A phenylalanine juts from one loop of this target, an aromatic, water-shy side chain with acidic residues not far off along the same surface. The target is a RidA family protein from Actinomycetes, and the binder is a nanobody, numbered here sequentially along its chain.

Target sequence: MTTIDVYDHGIPAESHFGYAQAIRSGDLIHVSGQLSFDEAGVFHPEDGVAAQLEQTYANLDKVLAHYGATRNQVVSQTLYTVGLVGNAEVVAKGNRAYFGTHRPVSTALGVTELTFPGQLVEISCVIDTKLPA
Starting binder sequence: QVQLQESGGGLVQAGGSLRLSCAASAAIFKLYGIGWYRQAPGKERAAAAAAAAISRRGAADSVKGRFTISRDNAKNTVYLQMNSLKPEDTAVYYCAAQDVVTVRLDYWGQGTQVTVSS

Structure prediction before any mutation:
Amino acid sequence: MTTIDVYDHGIPAESHFGYAQAIRSGDLIHVSGQLSFDEAGVFHPEDGVAAQLEQTYANLDKVLAHYGATRNQVVSQTLYTVGLVGNAEVVAKGNRAYFGTHRPVSTALGVTELTFPGQLVEISCVIDTKLPA
Amino acid sequence: QVQLQESGGGLVQAGGSLRLSCAASAAIFKLYGIGWYRQAPGKERAAAAAAAAISRRGAADSVKGRFTISRDNAKNTVYLQMNSLKPEDTAVYYCAAQDVVTVRLDYWGQGTQVTVSS
């Protein structure tokens, strides 16, 4: 039997674009691309890559907290960056700061643009609740 | 018809706290992100032209860790909790509604004055 457990941050973008922030299916939690919406659902297009990345990971922490999961249970991530070549060290530093000694399977991609004007970063991931906390 | 209304401003001593509220119409609250912005004294143009965004995690050191934004979907209200206030926090504070597609600030509140005395 499959029970779908849906999580939303509770911001207007979710209903407007028709997506959930995460869905738990069994032991796996599939997380939509997180981006740098703040606590009020506001995007800040003036922010650079480092600030957007920090907020993006803060939003991933909300997903983790909802499911009682930890950063150590992120099994894979895909990082999308506008201008990745010029920002690769900033992205790498943010990844190391967030995960510490944990090393999720990772793909980093440079892209031409993301959904919102000024958006520079987006991260999707999969969480496996069977991994050690 | 008033679409965004700030409240909770006033005079406060340095080190004190204030909570600002932004009450939104149901239509605006459902469709828009609602952020907080402030304009330092001496600016005369429309608030949008000179207002600086508040509430970014990792924002300028001046507000980091002292200001917290929260959203209460049941009350159609967004709050700005301001702790450890400093005289340099003196400003007019606005809430504004951001279109989720264009990220443009389409609606502004009237503003509420916060004055922090030393």

The phenylalanine is the target's Phe43. In the starting design, the binder's Gln98 and Val103, both in CDR3, rest against it, and Val103 also reaches the target's Phe116 and Pro117. Val100 and Val101 lie along a helix at the target's His16, while framework residues Ile69, Arg71 and Asn73 hold the loops around Gly10 and Ala40. Every structure and every verdict on binding below is computed; none is measured.

The first candidate carries Val101Phe and Val103Asp, both in CDR3. Modeling suggests that, upon these changes, the binder loses much of its affinity for the target, so the starting design remains the running best. There, Val101 sits against the target's His16 and Val103 against Phe43, Phe116 and Pro117. The variant has no trustworthy placement, so its new contacts cannot be read. A likely reason is that Asp103 would bring a charge into a nonpolar pocket, though the bulkier Phe101 may share the blame.

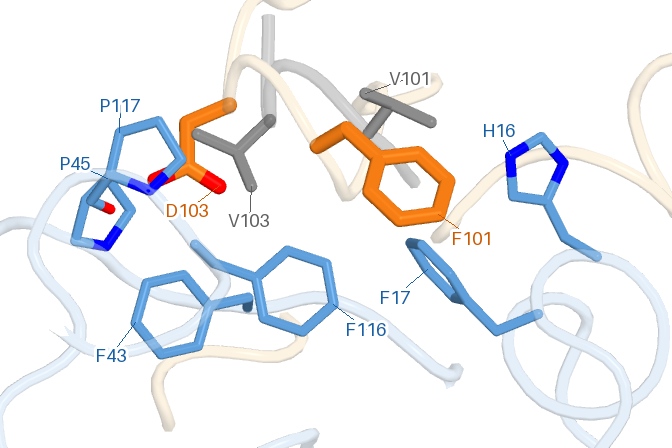
Val101Phe and Val103Asp set on the earlier design's pose, with the old side chains gray, the new ones orange and the target's residues, among them His16, Phe43 and Phe116, blue. Here and below, any dashes link polar atoms that lie close in one sampled model; some don't hold up in repeat predictions, and the text doesn't count them.

The second candidate pairs Ile34Val in CDR1 with Val103Ala in CDR3. Swapping them in is expected to leave the binder an equally good binder of the target, and the running best is kept. Ile34 shares a backbone-to-backbone hydrogen bond with the target's Ala40; Val34 only grazes Ala40 and Val42. Ala103 no longer reaches Phe43, Phe116 or Pro117 reliably. The contacts shrink without a predicted cost, and they do not explain why.

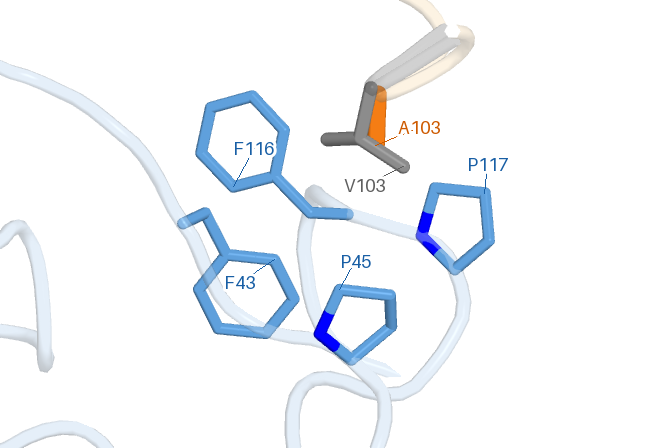
Val103Ala beside the target's Phe43, Pro45, Phe116 and Pro117.

Next come Leu31Ile in CDR1 and Gly58Asn in CDR2. Under these changes, predicted affinity for the target holds steady, and neither is carried forward. Residue 31 brushes the target's Pro12 before and after. Gly58 merely skims Glu54, whereas Asn58 hydrogen-bonds to His44 and Glu46 and lies against His44. The added polar contacts bring no predicted gain, and nothing in the contacts says why.

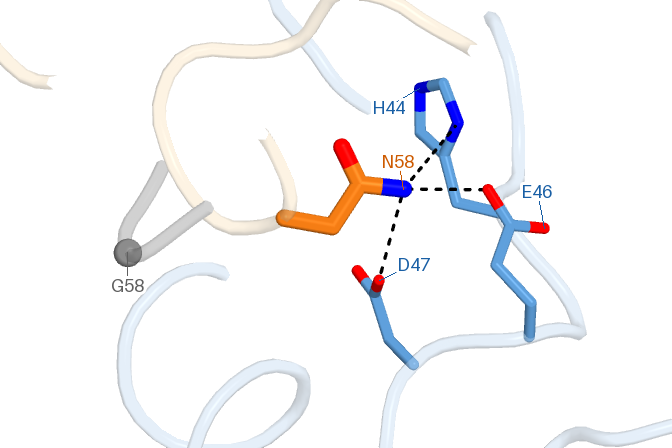
Gly58Asn near the target's His44, Glu46 and Asp47, with the old binder laid onto the new pose.

The fourth candidate makes Phe29Tyr in CDR1 and Ile54Tyr in CDR2. The predicted effect on binding, judged against the running best, is an improvement, and both changes are carried forward. Residue 29 touches the target's Pro12 only lightly either way. Ile54 has no lasting partner, but Tyr54 hydrogen-bonds to Asp38 and lies against it, probably because tyrosine offers a polar hydroxyl where isoleucine has none. Nearby, the binder's Arg56 gains a salt bridge with Glu46, while Ile34 loses its backbone bond to Ala40. The pair is not separated, so the credit stays shared.

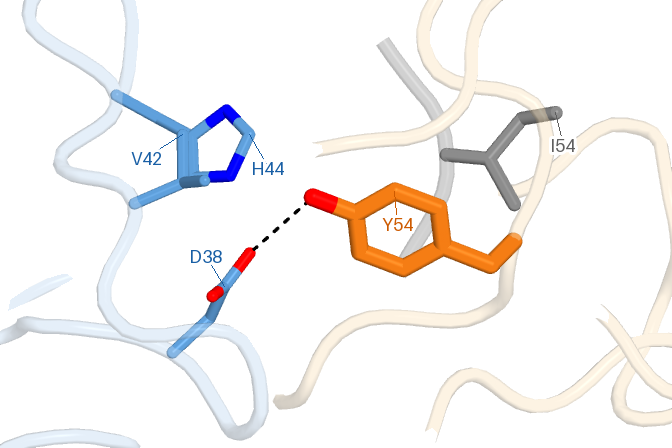
Ile54Tyr near the target's Asp38, Val42 and His44.

Ile34Arg in CDR1 and Gln98Phe in CDR3 follow. This variant is, by prediction, a far weaker binder than the running best, which stands. Ile34 lightly meets the target's Ala40 and Val42; Gln98 lies on Phe43 and uses its side chain to hydrogen-bond to that residue's backbone. The model gives the variant no dependable position. Phe98 cannot make the side-chain hydrogen bond, which may contribute, but so may the large, charged Arg34.

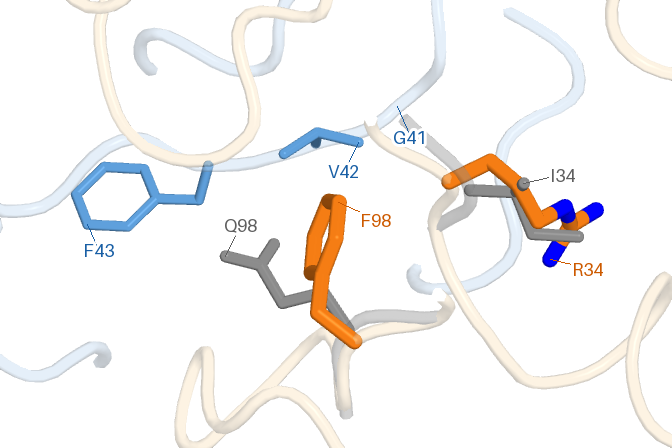
Ile34Arg and Gln98Phe set on the earlier design's pose, near the target's Gly41, Val42 and Phe43.

Two CDR2 changes, Ala52His and Tyr54Met, make the sixth candidate. Modeling suggests that, upon them, the binder loses affinity for the target, and the running best is unchanged. Ala52 had only a glancing contact with His44, and His52 has none that lasts. Met54 gives up the hydrogen bond to Asp38, plausibly because its side chain lacks a hydroxyl. Arg56 also loses its contact with His44 and its salt bridges with Glu46 and Asp47.

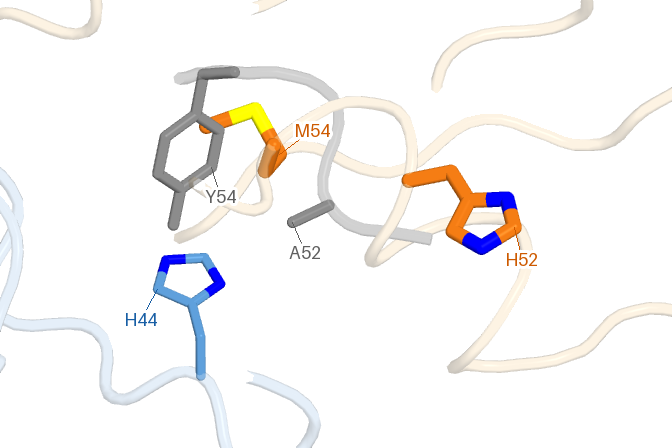
Ala52His and Tyr54Met near the target's His44, with the old binder laid onto the new pose.

The seventh candidate changes two CDR1 neighbors, Leu31Asp and Tyr32Arg. Swapping them in is predicted to leave the binder a stronger binder of the target, and both are carried forward. Leu31 only brushed Pro12, while Asp31 hydrogen-bonds to the target's His16, a polar partner that leucine could not engage this way. Residue 32 stays at the edge of Pro12 throughout. Ile34 regains its backbone bond to Ala40, and Val100 now meets Ala13. The contacts point toward Asp31, but the two changes are not tested apart.

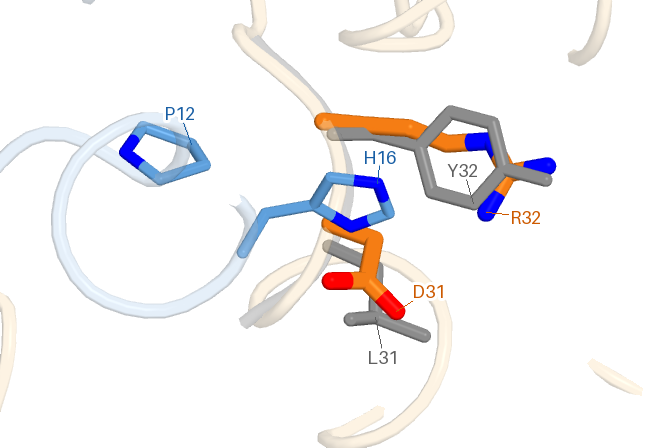
Leu31Asp and Tyr32Arg near the target's Pro12 and His16.

Tyr54Ala and Gly58Asp, both in CDR2, come next. Under these changes, predicted affinity for the target goes down sharply, and the running best holds its place. Ala54 loses Asp38, though its backbone forms a hydrogen bond to Glu54. Asp58 comes close to the target's Glu46 and Asp47, where like charges should repel. Arg56 drops its salt bridge with Glu46, and Arg57 leaves Gln55 and Ala58.

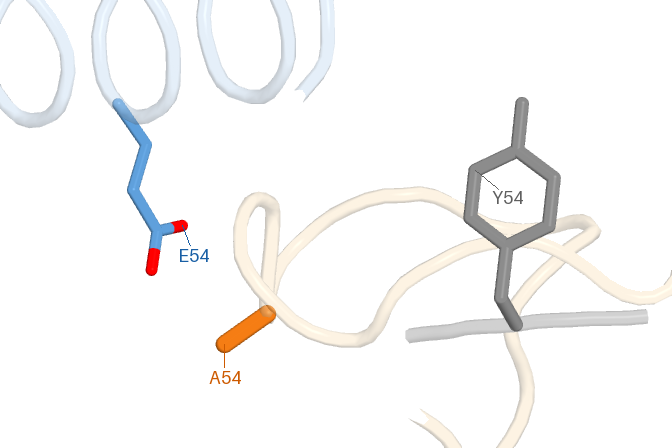
Tyr54Ala near the target's Glu54, with the old binder laid onto the new pose.

The ninth candidate joins Tyr54Phe to Arg57Tyr, again in CDR2. The predicted effect on binding, judged against the running best, is a large reduction, and neither change is kept. Phe54 keeps the aromatic ring but lacks the hydroxyl; it loses Asp38 and just grazes His44. Tyr57 does find surface, against Ala51, Glu54 and Gln55, in place of Arg57's contacts with Gln55 and Ala58. Arg56 loses its bridge to Glu46.

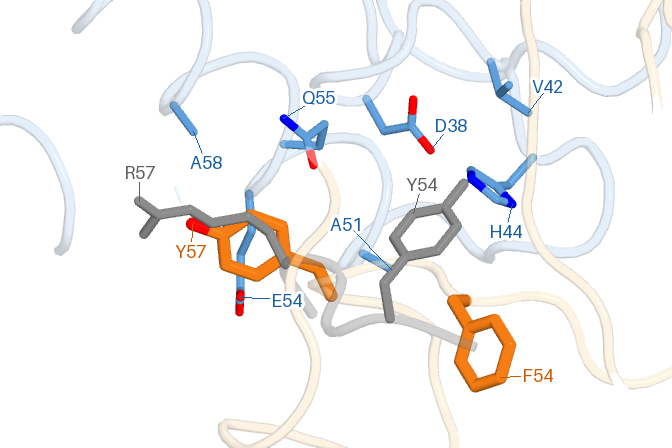
Tyr54Phe and Arg57Tyr near the target's Asp38, His44, Glu54 and Gln55.

Tyr54Val and Arg56Glu are the next CDR2 pair. This variant is predicted to be a weaker binder than the running best, which is retained. Val54 has no lasting contact. Arg56 had rested on His44 and bridged Glu46 and Asp47, but Glu56 ends up near the target's Glu39, an unfavorable match of like charges. The hydrogen bond from Asp31 to His16 also disappears, while the framework's Val78 gains contact with Ala40.

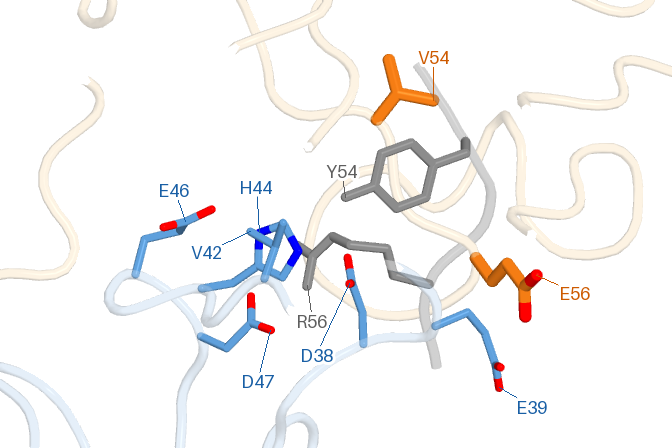
Tyr54Val and Arg56Glu near the target's Asp38, Glu39, His44, Glu46 and Asp47.

The eleventh candidate places arginine in both CDR1 and CDR2, through Tyr29Arg and Tyr54Arg. Modeling suggests that, upon these changes, the binder loses much of its affinity for the target, so the running best stands. Residue 29 still just skims Pro12. Arg54 abandons Asp38, settles on His44 and bridges Glu46 and Asp47. These are the partners Arg56 gives up as it shifts to Glu54, so the new arginine seems to replace existing contacts more than add to them.

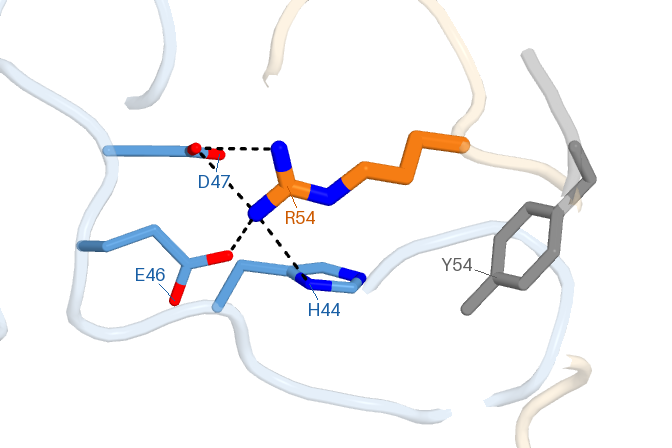
Tyr54Arg near the target's His44, Glu46 and Asp47, with the old binder laid onto the new pose.

Arg56Ser in CDR2 and Gln98Trp in CDR3 come together. Swapping them in is predicted to leave the binder a much weaker binder of the target, and the running best does not change. Arg56 had its salt bridges to Glu46 and Asp47, and Gln98 its contacts with Val42 and Phe43. No reliable pose emerges for the variant. Ser56 lacks the positive charge and Trp98 is far bulkier than glutamine; either could matter.

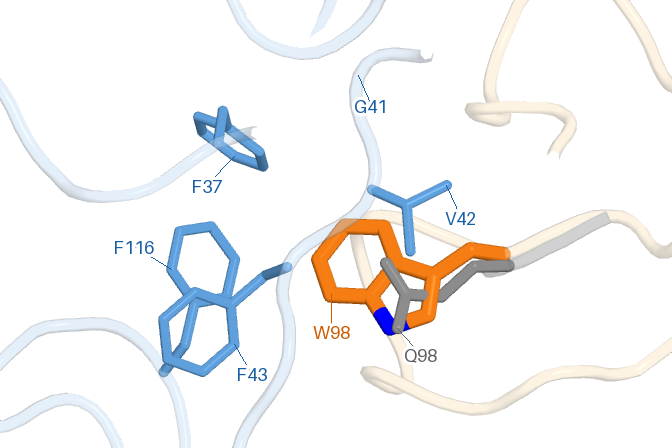
Gln98Trp near the target's Phe37, Val42, Phe43 and Phe116.

Then come Arg56Leu in CDR2 and Val100Gly in CDR3. Under these changes, predicted affinity for the target drops steeply, and neither is adopted. Leu56, uncharged, keeps no lasting contact in the acidic patch. Gly100 has no side chain to rest on Ala13 and His16 and only skims Phe17 and Phe116. Tyr54 loses its hydrogen bond to Asp38 as well, and Arg57 moves from Gln55 and Ala58 to His44.

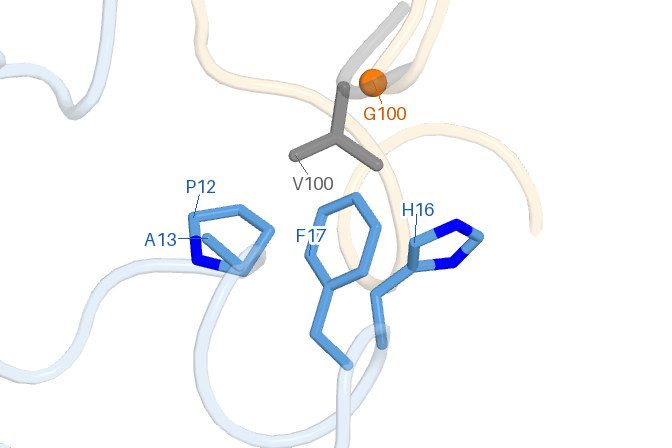
Val100Gly near the target's Pro12, Ala13, His16 and Phe17.

Arg56Lys in CDR2 and Val103Arg in CDR3 make the fourteenth candidate. The predicted effect on binding, judged against the running best, is a large reduction, and the design carried forward is the same as before. Lys56 keeps the positive charge but bridges Glu39 instead of Glu46 and Asp47. Arg103 lies against Phe37, Phe43 and Phe116, perhaps an uneasy place for a charge. Asp31 also loses His16.

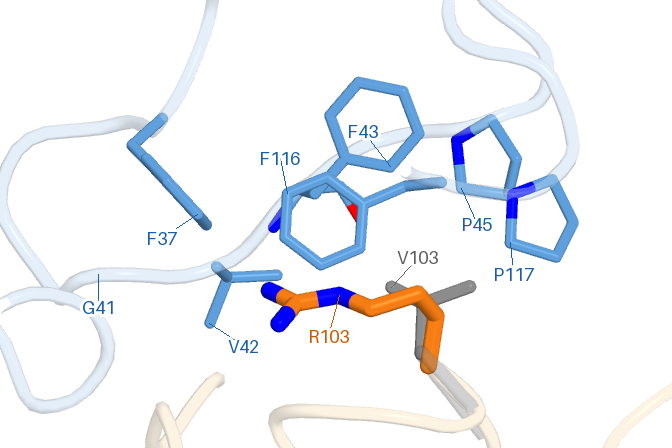
Val103Arg near the target's Phe37, Phe43, Phe116 and Pro117.

Tyr29Ala and Asp31Glu both fall in CDR1. This variant is predicted to be no different from the running best in binding, and the running best is kept. Ala29 skims Pro12 just as Tyr29 did. Glu31 preserves the hydrogen bond to His16 and also lies against it, as might be expected when the acidic group is retained.

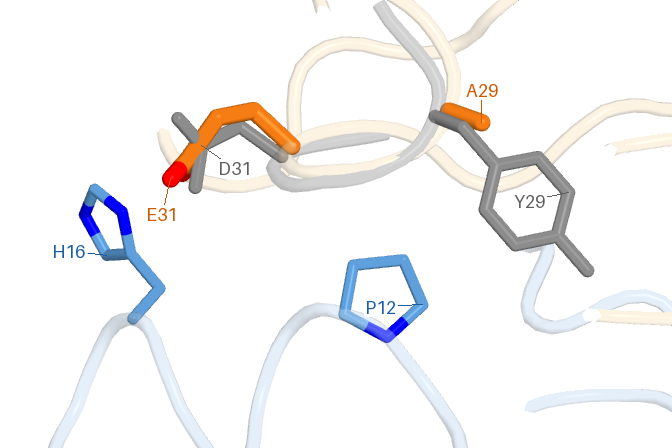
Tyr29Ala and Asp31Glu near the target's Pro12 and His16.

Asp31Val and Gly35Asp, also in CDR1, follow. Modeling suggests that, upon them, the binder loses much of its affinity for the target, and neither goes forward. Val31 cannot make the side-chain hydrogen bond that Asp31 made to His16. Gly35 had lightly touched Val42, and Asp35 adds both bulk and charge there. With no credible pose, the two effects cannot be told apart.

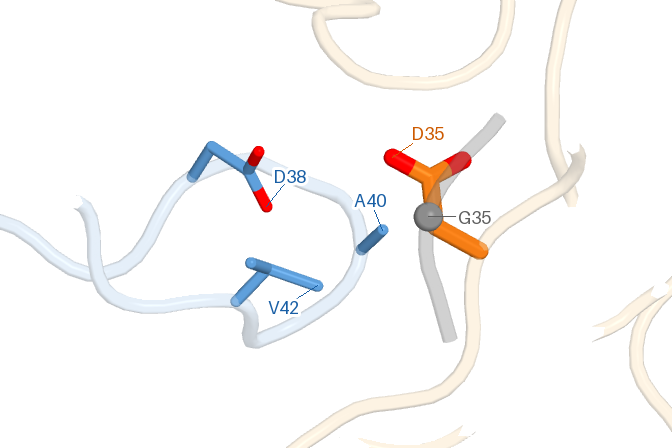
Gly35Asp near the target's Asp38, Ala40 and Val42.

The last candidate combines Gly33Ala in CDR1 with Arg57Asn in CDR2. Swapping them in is predicted to leave the binder a stronger binder of the target, and both changes are carried forward. Gly33 had only faint contacts, whereas Ala33 rests on Gly41 and Val42, probably helped by its added methyl group. Asn57 stays against Gln55 and hydrogen-bonds to it, giving up Ala58. Arg56 now also lies against Asp38, although Ile34 again loses its backbone bond to Ala40.

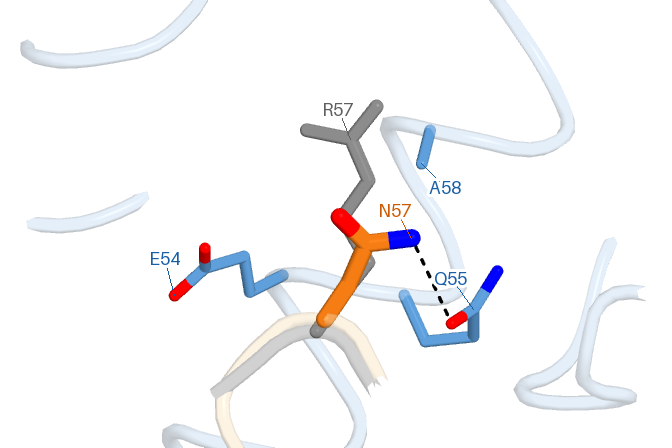
Arg57Asn near the target's Glu54, Gln55 and Ala58.

This last candidate is the overall best, predicted to bind far better than the starting design. It carries Phe29Tyr, Leu31Asp, Tyr32Arg, Gly33Ala, Ile54Tyr and Arg57Asn.

Final binder sequence: QVQLQESGGGLVQAGGSLRLSCAASAAIYKDRAIGWYRQAPGKERAAAAAAAAYSRNGAADSVKGRFTISRDNAKNTVYLQMNSLKPEDTAVYYCAAQDVVTVRLDYWGQGTQVTVSS

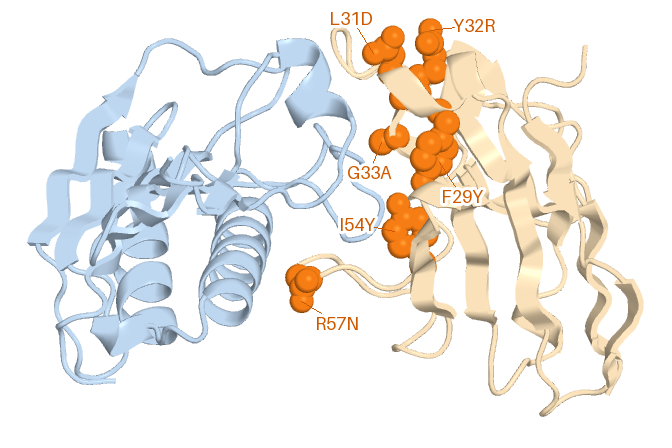
The whole final complex, with the target pale blue, the binder pale orange and the side chains that differ from the start shown as orange spheres.

What this target wants, as far as the predictions go, is a polar and charged CDR2 beside a mostly nonpolar CDR3. At binder position 54 they favor tyrosine, which meets the target's Asp38; methionine, alanine, phenylalanine, valine and arginine all rank lower, though each arrives with a second change. At 56 they favor arginine, facing His44 and Asp47. Serine, leucine, glutamate and even lysine appear only in weaker pairs. At 31 an acidic side chain suits His16, and aspartate and glutamate look interchangeable.

Alanine at 33 and asparagine at 57 are favored together, with their shares unresolved. In CDR3, glutamine at 98 suits Phe43 and its backbone, while phenylalanine and tryptophan there occur only in failing pairs. Position 103 seems to tolerate valine or alanine, but charged aspartate and arginine are best avoided. Valine at 100 and 101 remains the safer choice beside His16, and position 29 appears forgiving. Near Glu46 and Asp47, the predictions advise against adding negative charge: at 58, asparagine is tolerated, but aspartate appears in a much weaker pair.